Our target is the endoribonuclease YbeY from Alphaproteobacteria, possibly just one domain of it.

Target sequence: MIKINFFVKSNNWSRRINKVKKIANQVMKQKNYLNFNKNINYHLNIILINDVKMKKLNLKFKQTNKTTDVLTFVSSIEDRNFKQNKFCDIFLSAETIKLDSSINKINFYNHFTHLLIHSFLHINGYMHKKIKDFIKMQKIEIKILNKMGIKNPYLVQ

Starting nanobody, numbered sequentially along the chain: QVQLQESGGGLVQAGGSLRLSCAASGRTSSLDATGWFRQAPGKEREFVATIFLPDGSTYYTDSVKGRFTISRDNAKNTVYLQMNSLKPDDTAVYYCAAIEFEFATSFKAKAYDYWGQGTQVTVSS

The predicted pose of the binder on its target:
């Protein structure tokens, strides 16, 4: 079972929530590339915040007193019925995404889509620490983005 | 901005039961999880149980599954921990804690912003 929950915690996202939900639904149409385990209950929490909250989270958990576009936290626990549950908090800051997309001259929602795909791959065990995993992750991201009509974000200069 | 007050601790024989209460006051509408942690002498504070307030789902550490039940009363802003079949190893100070927006980290004490003062639970053999 895969459950996606949306939490709007900043006015910066209020006019965007319908598009965010559509993007998440479109990404989940490609779930077979995202390495979900059928025996795990997934709780994918998309938490839409501002830079103030993002800076606080980044300081609290990463010891970095700076904002960022996305932070992802993953934990696993068995429920009362001994079924494995995986909780994935994906915090996204509208202000930082807007700034980064403007600087890089990319569409806000295309950047958001890439961050979301990246976060889903990360929660399913893809890590940046091994070059092999990094390459696999990029290939999957590019494939899903292409199916959504979004150009390869790694083709810079 | 949120205050938490535990009650219901005490001395109980092994095999007995206790119900702990955590009453919340202040800006409680912003809370997304409430949990119980415990600390035995000389040990680190450990996760016991949590309830996620949006959907009411509950999660427990392995050593208390089937014996402890976390529940809530939204009208009273109160979360309960029903502890059955108590063992001497359950002896600890029990802390209520609450958090906003952080579900995946809610199994770790570090994540919680609001804490009660604790209530002693002592299980004698």
């Amino acid at each position: 079972m895969i459950k996606i929950n949306f939490f709007v915690k900043s006015n910066n996202w209020s006019r965007r929530i319908n598009k965010v939900k559509k993007i998440a639904n479109q990404v989940m149409k490609q779930k077979n590339y995202l390495n979900f385990n059928k025996n795990i209950n997934y709780h994918l929490n998309i938490i839409l915040i501002n830079d103030v909250k993002m800076k606080k989270l980044n300081l609290k958990f990463k010891q970095t007193n700076k904002t960022t576009d996305v932070l992802t936290f993953v934990s696993s626990i068995e429920d009362r019925n001994f079924k494995q549950n995986k909780f994935c908090d994906i915090f996204l800051s509208a202000e930082t995404i807007k700034l980064d997309s403007s600087i890089n001259k990319i569409n806000f929602y295309n950047h958001f889509t890439h961050l979301l795909i990246h976060s889903f791959l990360h929660i399913n065990g893809y890590m940046h620490k091994k070059i092999k995993d990094f390459i696999k992750m990029q290939k999957i991201e590019i494939k899903i983005l292409n199916k959504m009509g979004i150009k390869n974000p790694y083709l810079v200069q | 901005q949120v205050q938490l007050q535990e009650s219901g601790g005490g001395l109980v024989q092994a095999g007995g039961s206790l119900r702990l209460s955590c009453a919340a006051s202040g800006r409680t509408s912003s809370l997304d999880a409430t949990g119980w942690f415990r600390q035995a002498p000389g040990k680190e504070r450990e996760f016991v149980a949590t309830i996620f307030l949006p959907d009411g789902s509950t999660y427990y550490t392995d050593s208390v599954k089937g014996r402890f039940t976390i529940s809530r009363d939204n009208a009273k802003n109160t979360v309960y921990l029903q502890m059955n079949s108590l063992k001497p190893d359950d002896t600890a100070v029990y802390y209520c804690a609450a958090i906003e927006f952080e579900f995946a980290t809610s199994f770790k004490a570090k994540a919680y912003d609001y804490w009660g003062q604790g209530t002693q639970v002592t299980v004698s053999s």

Every structure here, and every gain, loss or lack of change in binding, is a computed estimate rather than a measurement.

We begin with Asp113→Lys in the binder's CDR3, and this variant is predicted to lose affinity. Asp113 forms a salt bridge with Lys60 on a target helix. The variant has no reliable pose, but reversing the charge presumably turns that attraction into repulsion. The starting design stays as our baseline.

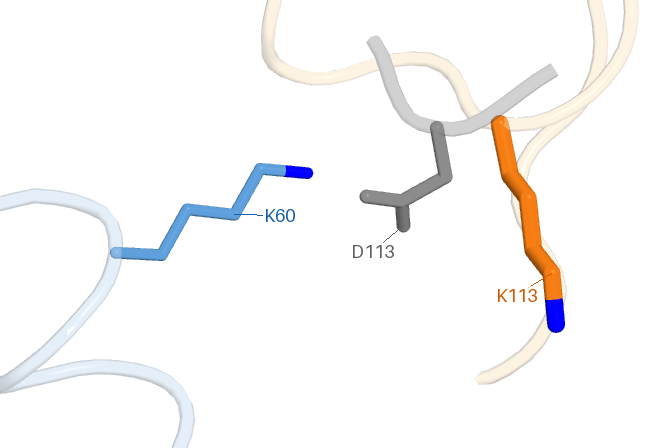
Asp113→Lys beside target Lys60, with the old side chain gray, the new one orange and target residues blue. Dashes in these pictures mark polar contacts in a single prediction; some don't hold up in repeat predictions, and the text doesn't count them.

Next come Ala104→Glu and Thr105→Asn in CDR3, and the variant is modelled to bind far worse. Ala104 nestles against the target's Phe73, Val74, Phe87 and Asp89, while its backbone hydrogen bonds to Ser75 and Asp89. Thr105 touches the target's Phe61 and Phe73. No convincing complex emerges, and this trial alone cannot apportion the blame.

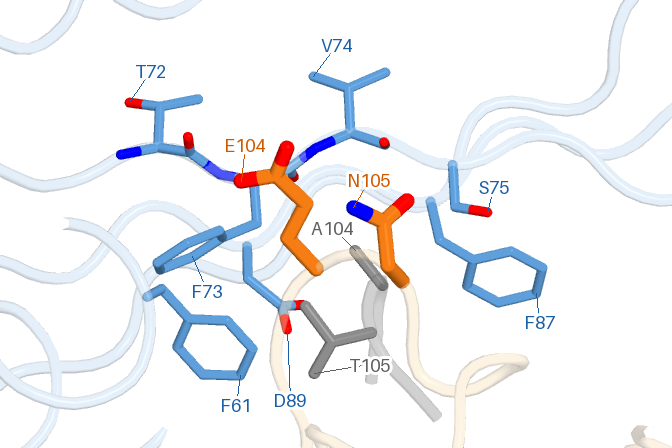
Ala104→Glu and Thr105→Asn, with target Phe61, Phe73, Val74, Ser75, Phe87 and Asp89.

Phe103→Val, also in CDR3, appears in the prediction to impair binding severely. The ring lies against Phe7 and Asn45 on the target's strands, with the backbone hydrogen bonded to the target's Asp89. The variant's placement is uncertain, but a short, branched valine probably cannot cover the same surface.

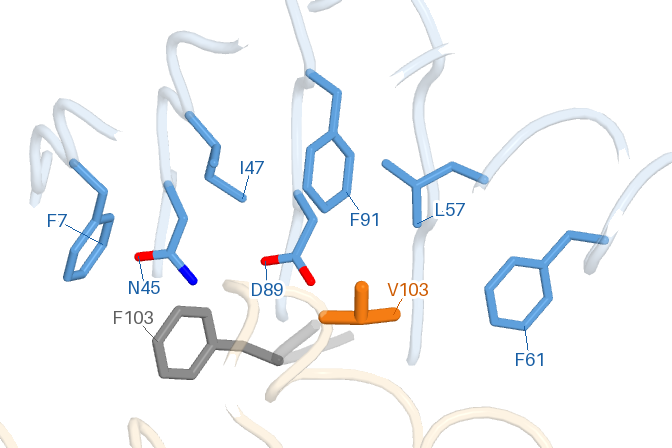
Phe103→Val, with target Phe7, Asn45, Ile47 and Asp89.

Now the binder is changed by Ala104→Glu alone, and what follows is a large computed impairment. Again no trustworthy pose appears, so this mutation is enough to account for the earlier pair's result. Glutamate would bring bulk and negative charge into a snug, largely hydrophobic site that already holds the target's Asp89.

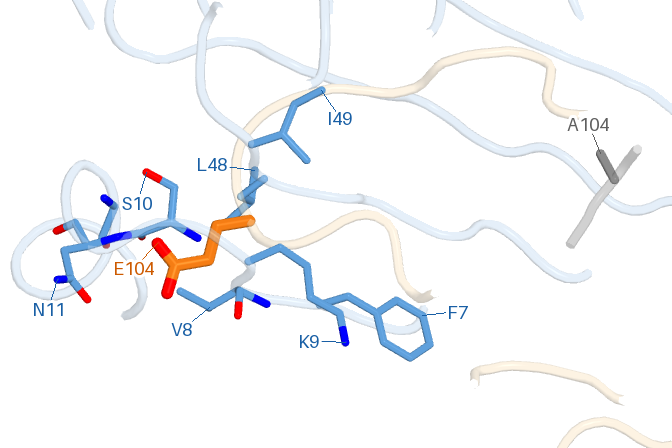
Ala104→Glu, with target Phe7, Val8, Lys9 and Trp13.

With Glu102→Gln and Lys110→Arg in CDR3, the binder's hold is expected to tighten. Glu102 touches the target's Leu57 and Phe91 and forms a salt bridge with Lys60. In this model, glutamine retains only the Leu57 contact. Lys110 grazes the target's Lys60 and Gln63, and arginine grazes just Lys60. A neutral residue may suit the greasy surroundings of position 102, but the contacts do not explain the gain, and we cannot credit either mutation separately. Both enter the baseline.

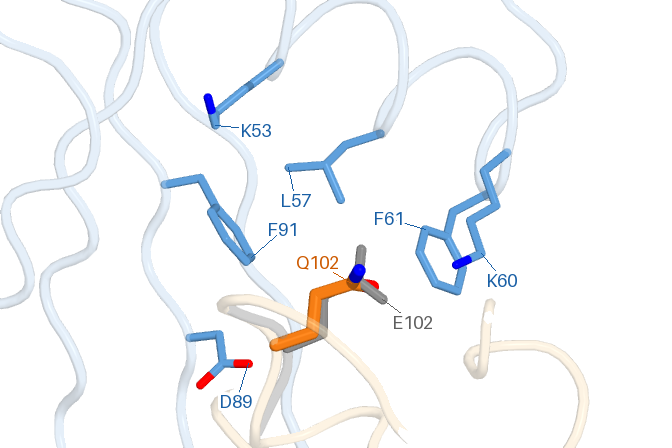
Glu102→Gln, with target Leu57, Lys60 and Phe91.

Following Phe101→Leu in CDR3, predicted affinity falls sharply relative to that baseline. The phenylalanine reaches the target's Lys9, Ile47, Lys53, Leu57 and Phe91, spanning loop, strands and helix. Leucine keeps only Lys9, and a hydrogen bond from framework Thr69 to target Arg80 also disappears. Being hydrophobic seems insufficient here without the ring's reach.

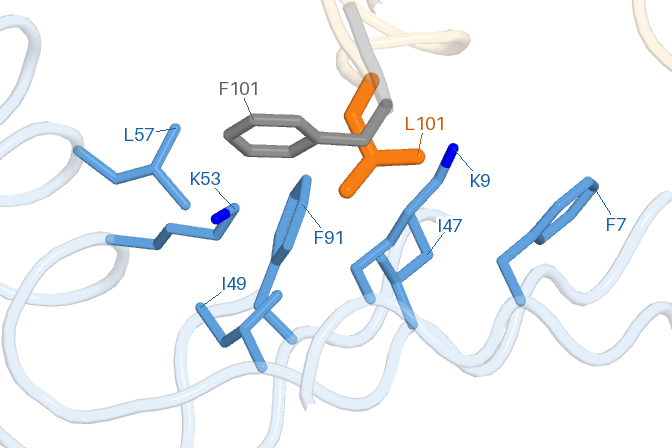
Phe101→Leu, with target Lys9, Ile47, Lys53, Leu57 and Phe91.

We return to Phe103→Val, now on the updated baseline, and the variant loses much of its predicted affinity. The ring it removes rests on the target's Phe7, Asn45 and Asp89, and once more the model cannot place the binder reliably. The two adopted mutations evidently do not make this ring dispensable.

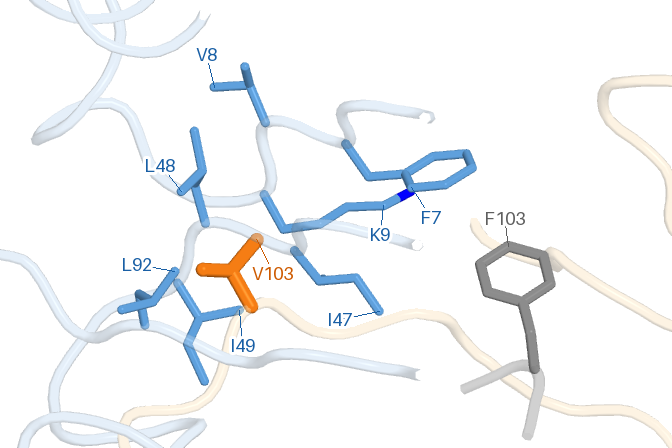
Phe103→Val, with target Phe7, Val8, Lys9 and Ile47.

The Phe107→Thr variant is computed to bind far worse. This CDR3 phenylalanine covers Ser75, Ile77 and Phe87 on the target's strands. We have no dependable pose for threonine, but a small polar side chain would likely leave that mostly hydrophobic patch uncovered.

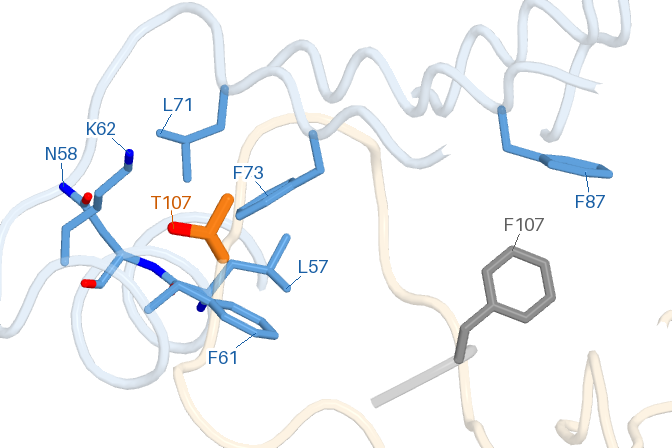
Phe107→Thr, with target Leu57, Phe61, Phe73 and Phe87.

Thr105→Asn on its own appears, by prediction, to improve binding. Asparagine sits against the target's Phe61 and Phe73 just as threonine does, and the hydrogen bond from binder Thr69 to target Arg80 is lost. The flat amide might fit the rings better, though the contacts offer no clear reason. Notice that a helpful mutation can be hidden by its partner, as this one may have been by Ala104→Glu. Asn105 joins the baseline.

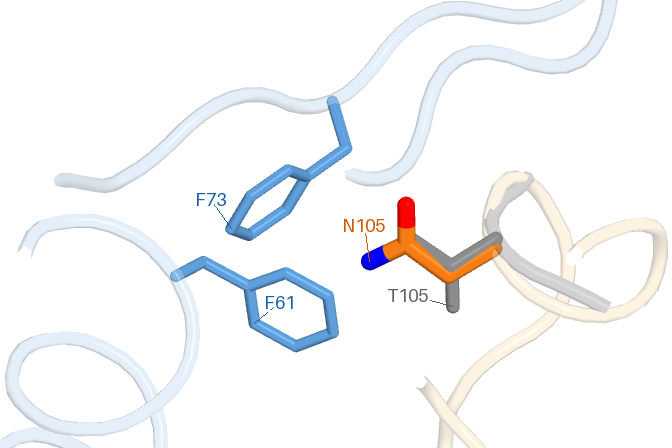
Thr105→Asn, with target Phe61 and Phe73.

We change the binder by Ala104→Pro, and the modelled result is a severe impairment, with no settled pose. Recall that alanine's backbone bonds to the target's Ser75 and Asp89. Proline has no amide hydrogen to donate, and its ring restricts the backbone and adds bulk. Together with the glutamate result, this suggests a site with little room for change.

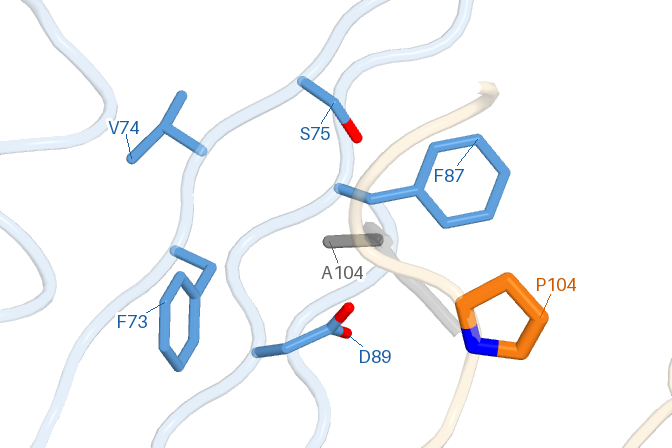
Ala104→Pro, with target Phe73, Val74, Ser75, Phe87 and Asp89.

With Phe103→His and Ala111→Asn in CDR3, the binder's hold is expected to loosen greatly. In this baseline, Phe103 also reaches the target's Ile47. Ala111 touches the target's Phe61 and makes a backbone hydrogen bond to Lys60. Both replacements put polar groups against hydrophobic surface, which may be the trouble, but the pose is unresolved and neither is tested alone.

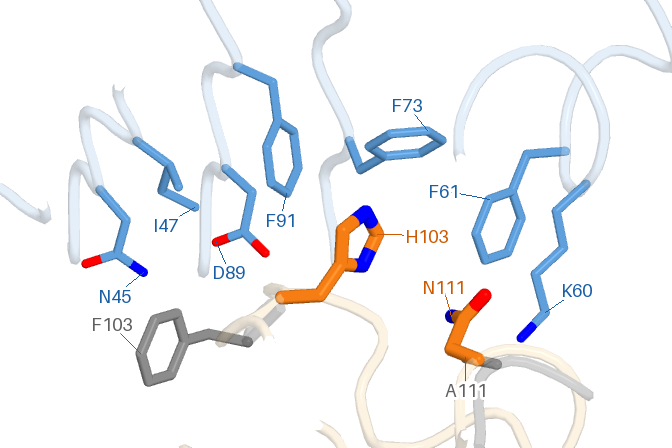
Phe103→His and Ala111→Asn, with target Asn45, Ile47, Lys60, Phe61 and Asp89.

After Asp32→Tyr in CDR1, computed affinity drops steeply. Asp32 forms a salt bridge with Lys9 in a target loop. Tyrosine is neutral and much larger, so it cannot keep that charge pair and may crowd the site, although we have no credible pose to check.

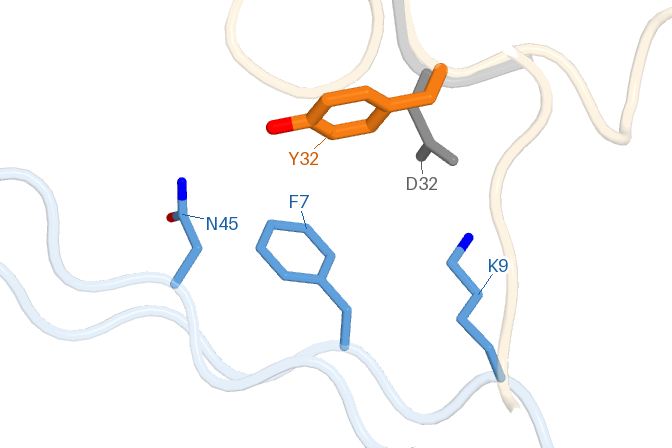
Asp32→Tyr, with target Phe7, Lys9 and Asn45.

The variant carrying Asp55→Gln in CDR2 and Asn105→Val in CDR3 loses a great deal of predicted affinity. Asp55's salt bridge to target Lys3 gives way to faint contact with Lys3 and Asn5, while valine still meets the target's Phe61 and Phe73. Elsewhere, binder Pro54, Phe101 and Phe103 lose touch with target Phe7, Lys53 and Ile47, respectively. New contacts, from the binder's Phe68 backbone to target Arg80 and from Ala104 to target Cys88, do not compensate. The missing salt bridge is a plausible cause, but valine may contribute too.

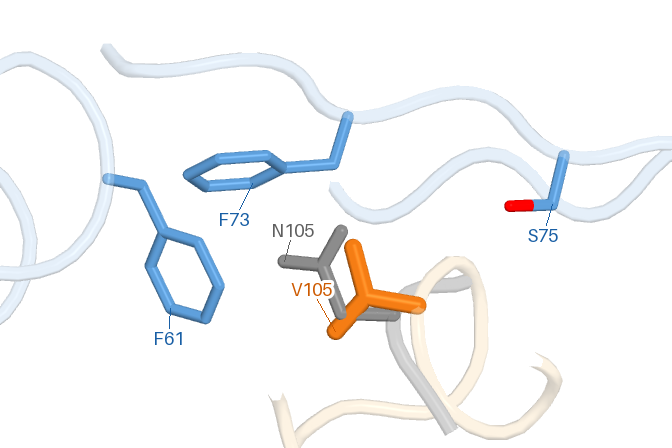
Asn105→Val, with target Phe61, Phe73 and Ser75.

The Asp32→Glu and Phe107→Asp variant is modelled to bind far worse, with no reliable placement. Glutamate preserves the charge that pairs with target Lys9 but lengthens the side chain. Aspartate puts a charge where a ring covered the target's Ile77 and Phe87. The threonine result makes us suspect position 107, though the two effects are not separated.

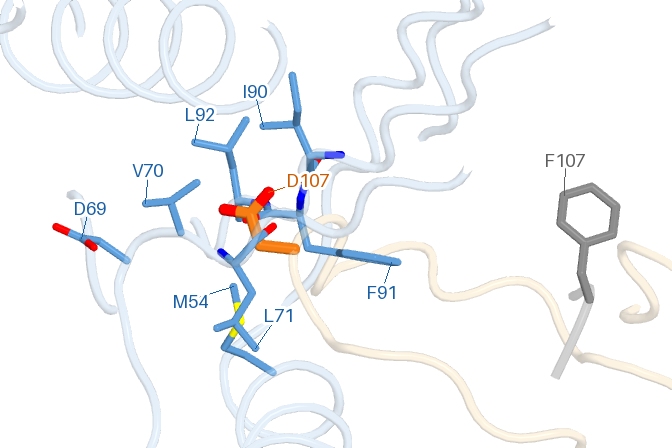
Phe107→Asp, with target Val70, Leu71, Ile90 and Phe91.

Ala111→Phe appears in the model to impair binding badly. The new residue keeps both the backbone bond to target Lys60 and the contact with Phe61, and binder Gln102 now reaches Phe61 too. But binder Phe101, Phe107 and Arg110 lose contact with target Leu57, Ser75 and Phe61, respectively. The added bulk probably nudges CDR3 out of its fit.

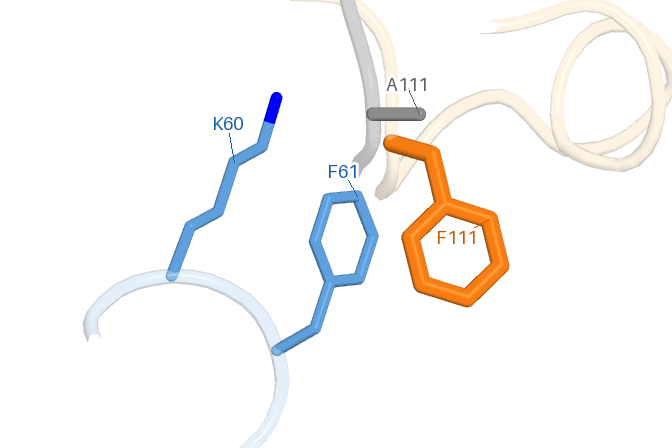
Ala111→Phe, with target Lys60 and Phe61.

We change CDR2 by Pro54→Ile and Thr58→Ile, and the predicted effect is weaker binding. Ile54 touches target Phe7, as proline does. Thr58 has no consistent partner, and Ile58 only brushes target Arg80. Meanwhile, binder Phe101 loses target Leu57, and Phe103 loses Ile47. Perhaps a reshaped CDR2 disturbs CDR3, but we cannot say which mutation is responsible.

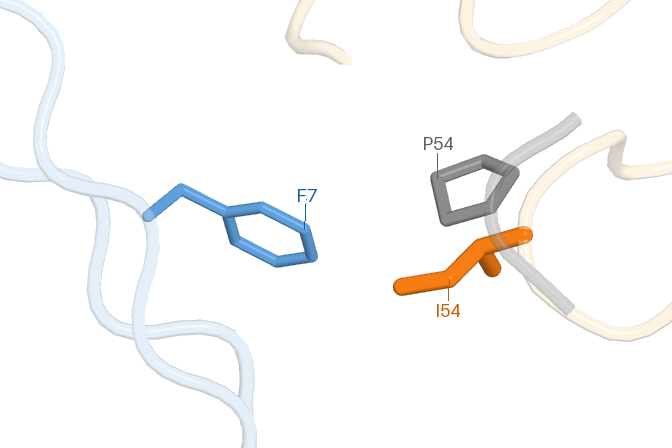
Pro54→Ile, with target Phe7.

The best design overall therefore carries Glu102→Gln, Thr105→Asn and Lys110→Arg, and it is predicted to bind far better than the starting nanobody. In its confidently modelled interface, Gln102 touches the target's Leu57 and Phe91, while Arg110 rests on Phe61 and makes a backbone hydrogen bond to Lys60.

Final sequence: QVQLQESGGGLVQAGGSLRLSCAASGRTSSLDATGWFRQAPGKEREFVATIFLPDGSTYYTDSVKGRFTISRDNAKNTVYLQMNSLKPDDTAVYYCAAIEFQFANSFKARAYDYWGQGTQVTVSS

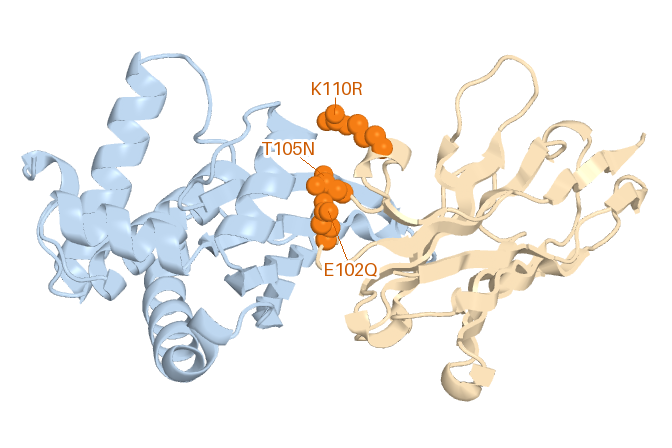
The whole final complex, with the target pale blue, the binder pale orange and the side chains that differ from the start as orange spheres.

So what does this target want? The predictions favor a CDR3 with phenylalanines at 101, 103 and 107, spread across the target's strands and adjoining helix. They favor a small alanine at 104, its backbone free to bond with target Ser75 and Asp89, and another at 111 beside Phe61. Asparagine is preferred to threonine at 105, and Gln102 and Arg110 are favored as a pair. Around this core, binder Asp32, Asp55 and Asp113 meet target Lys9, Lys3 and Lys60, although the evidence for Asp55 comes only from a double mutation. The predictions argue against shrinking the three rings, crowding either alanine site, bringing charge into the hydrophobic core, or giving up those aspartates.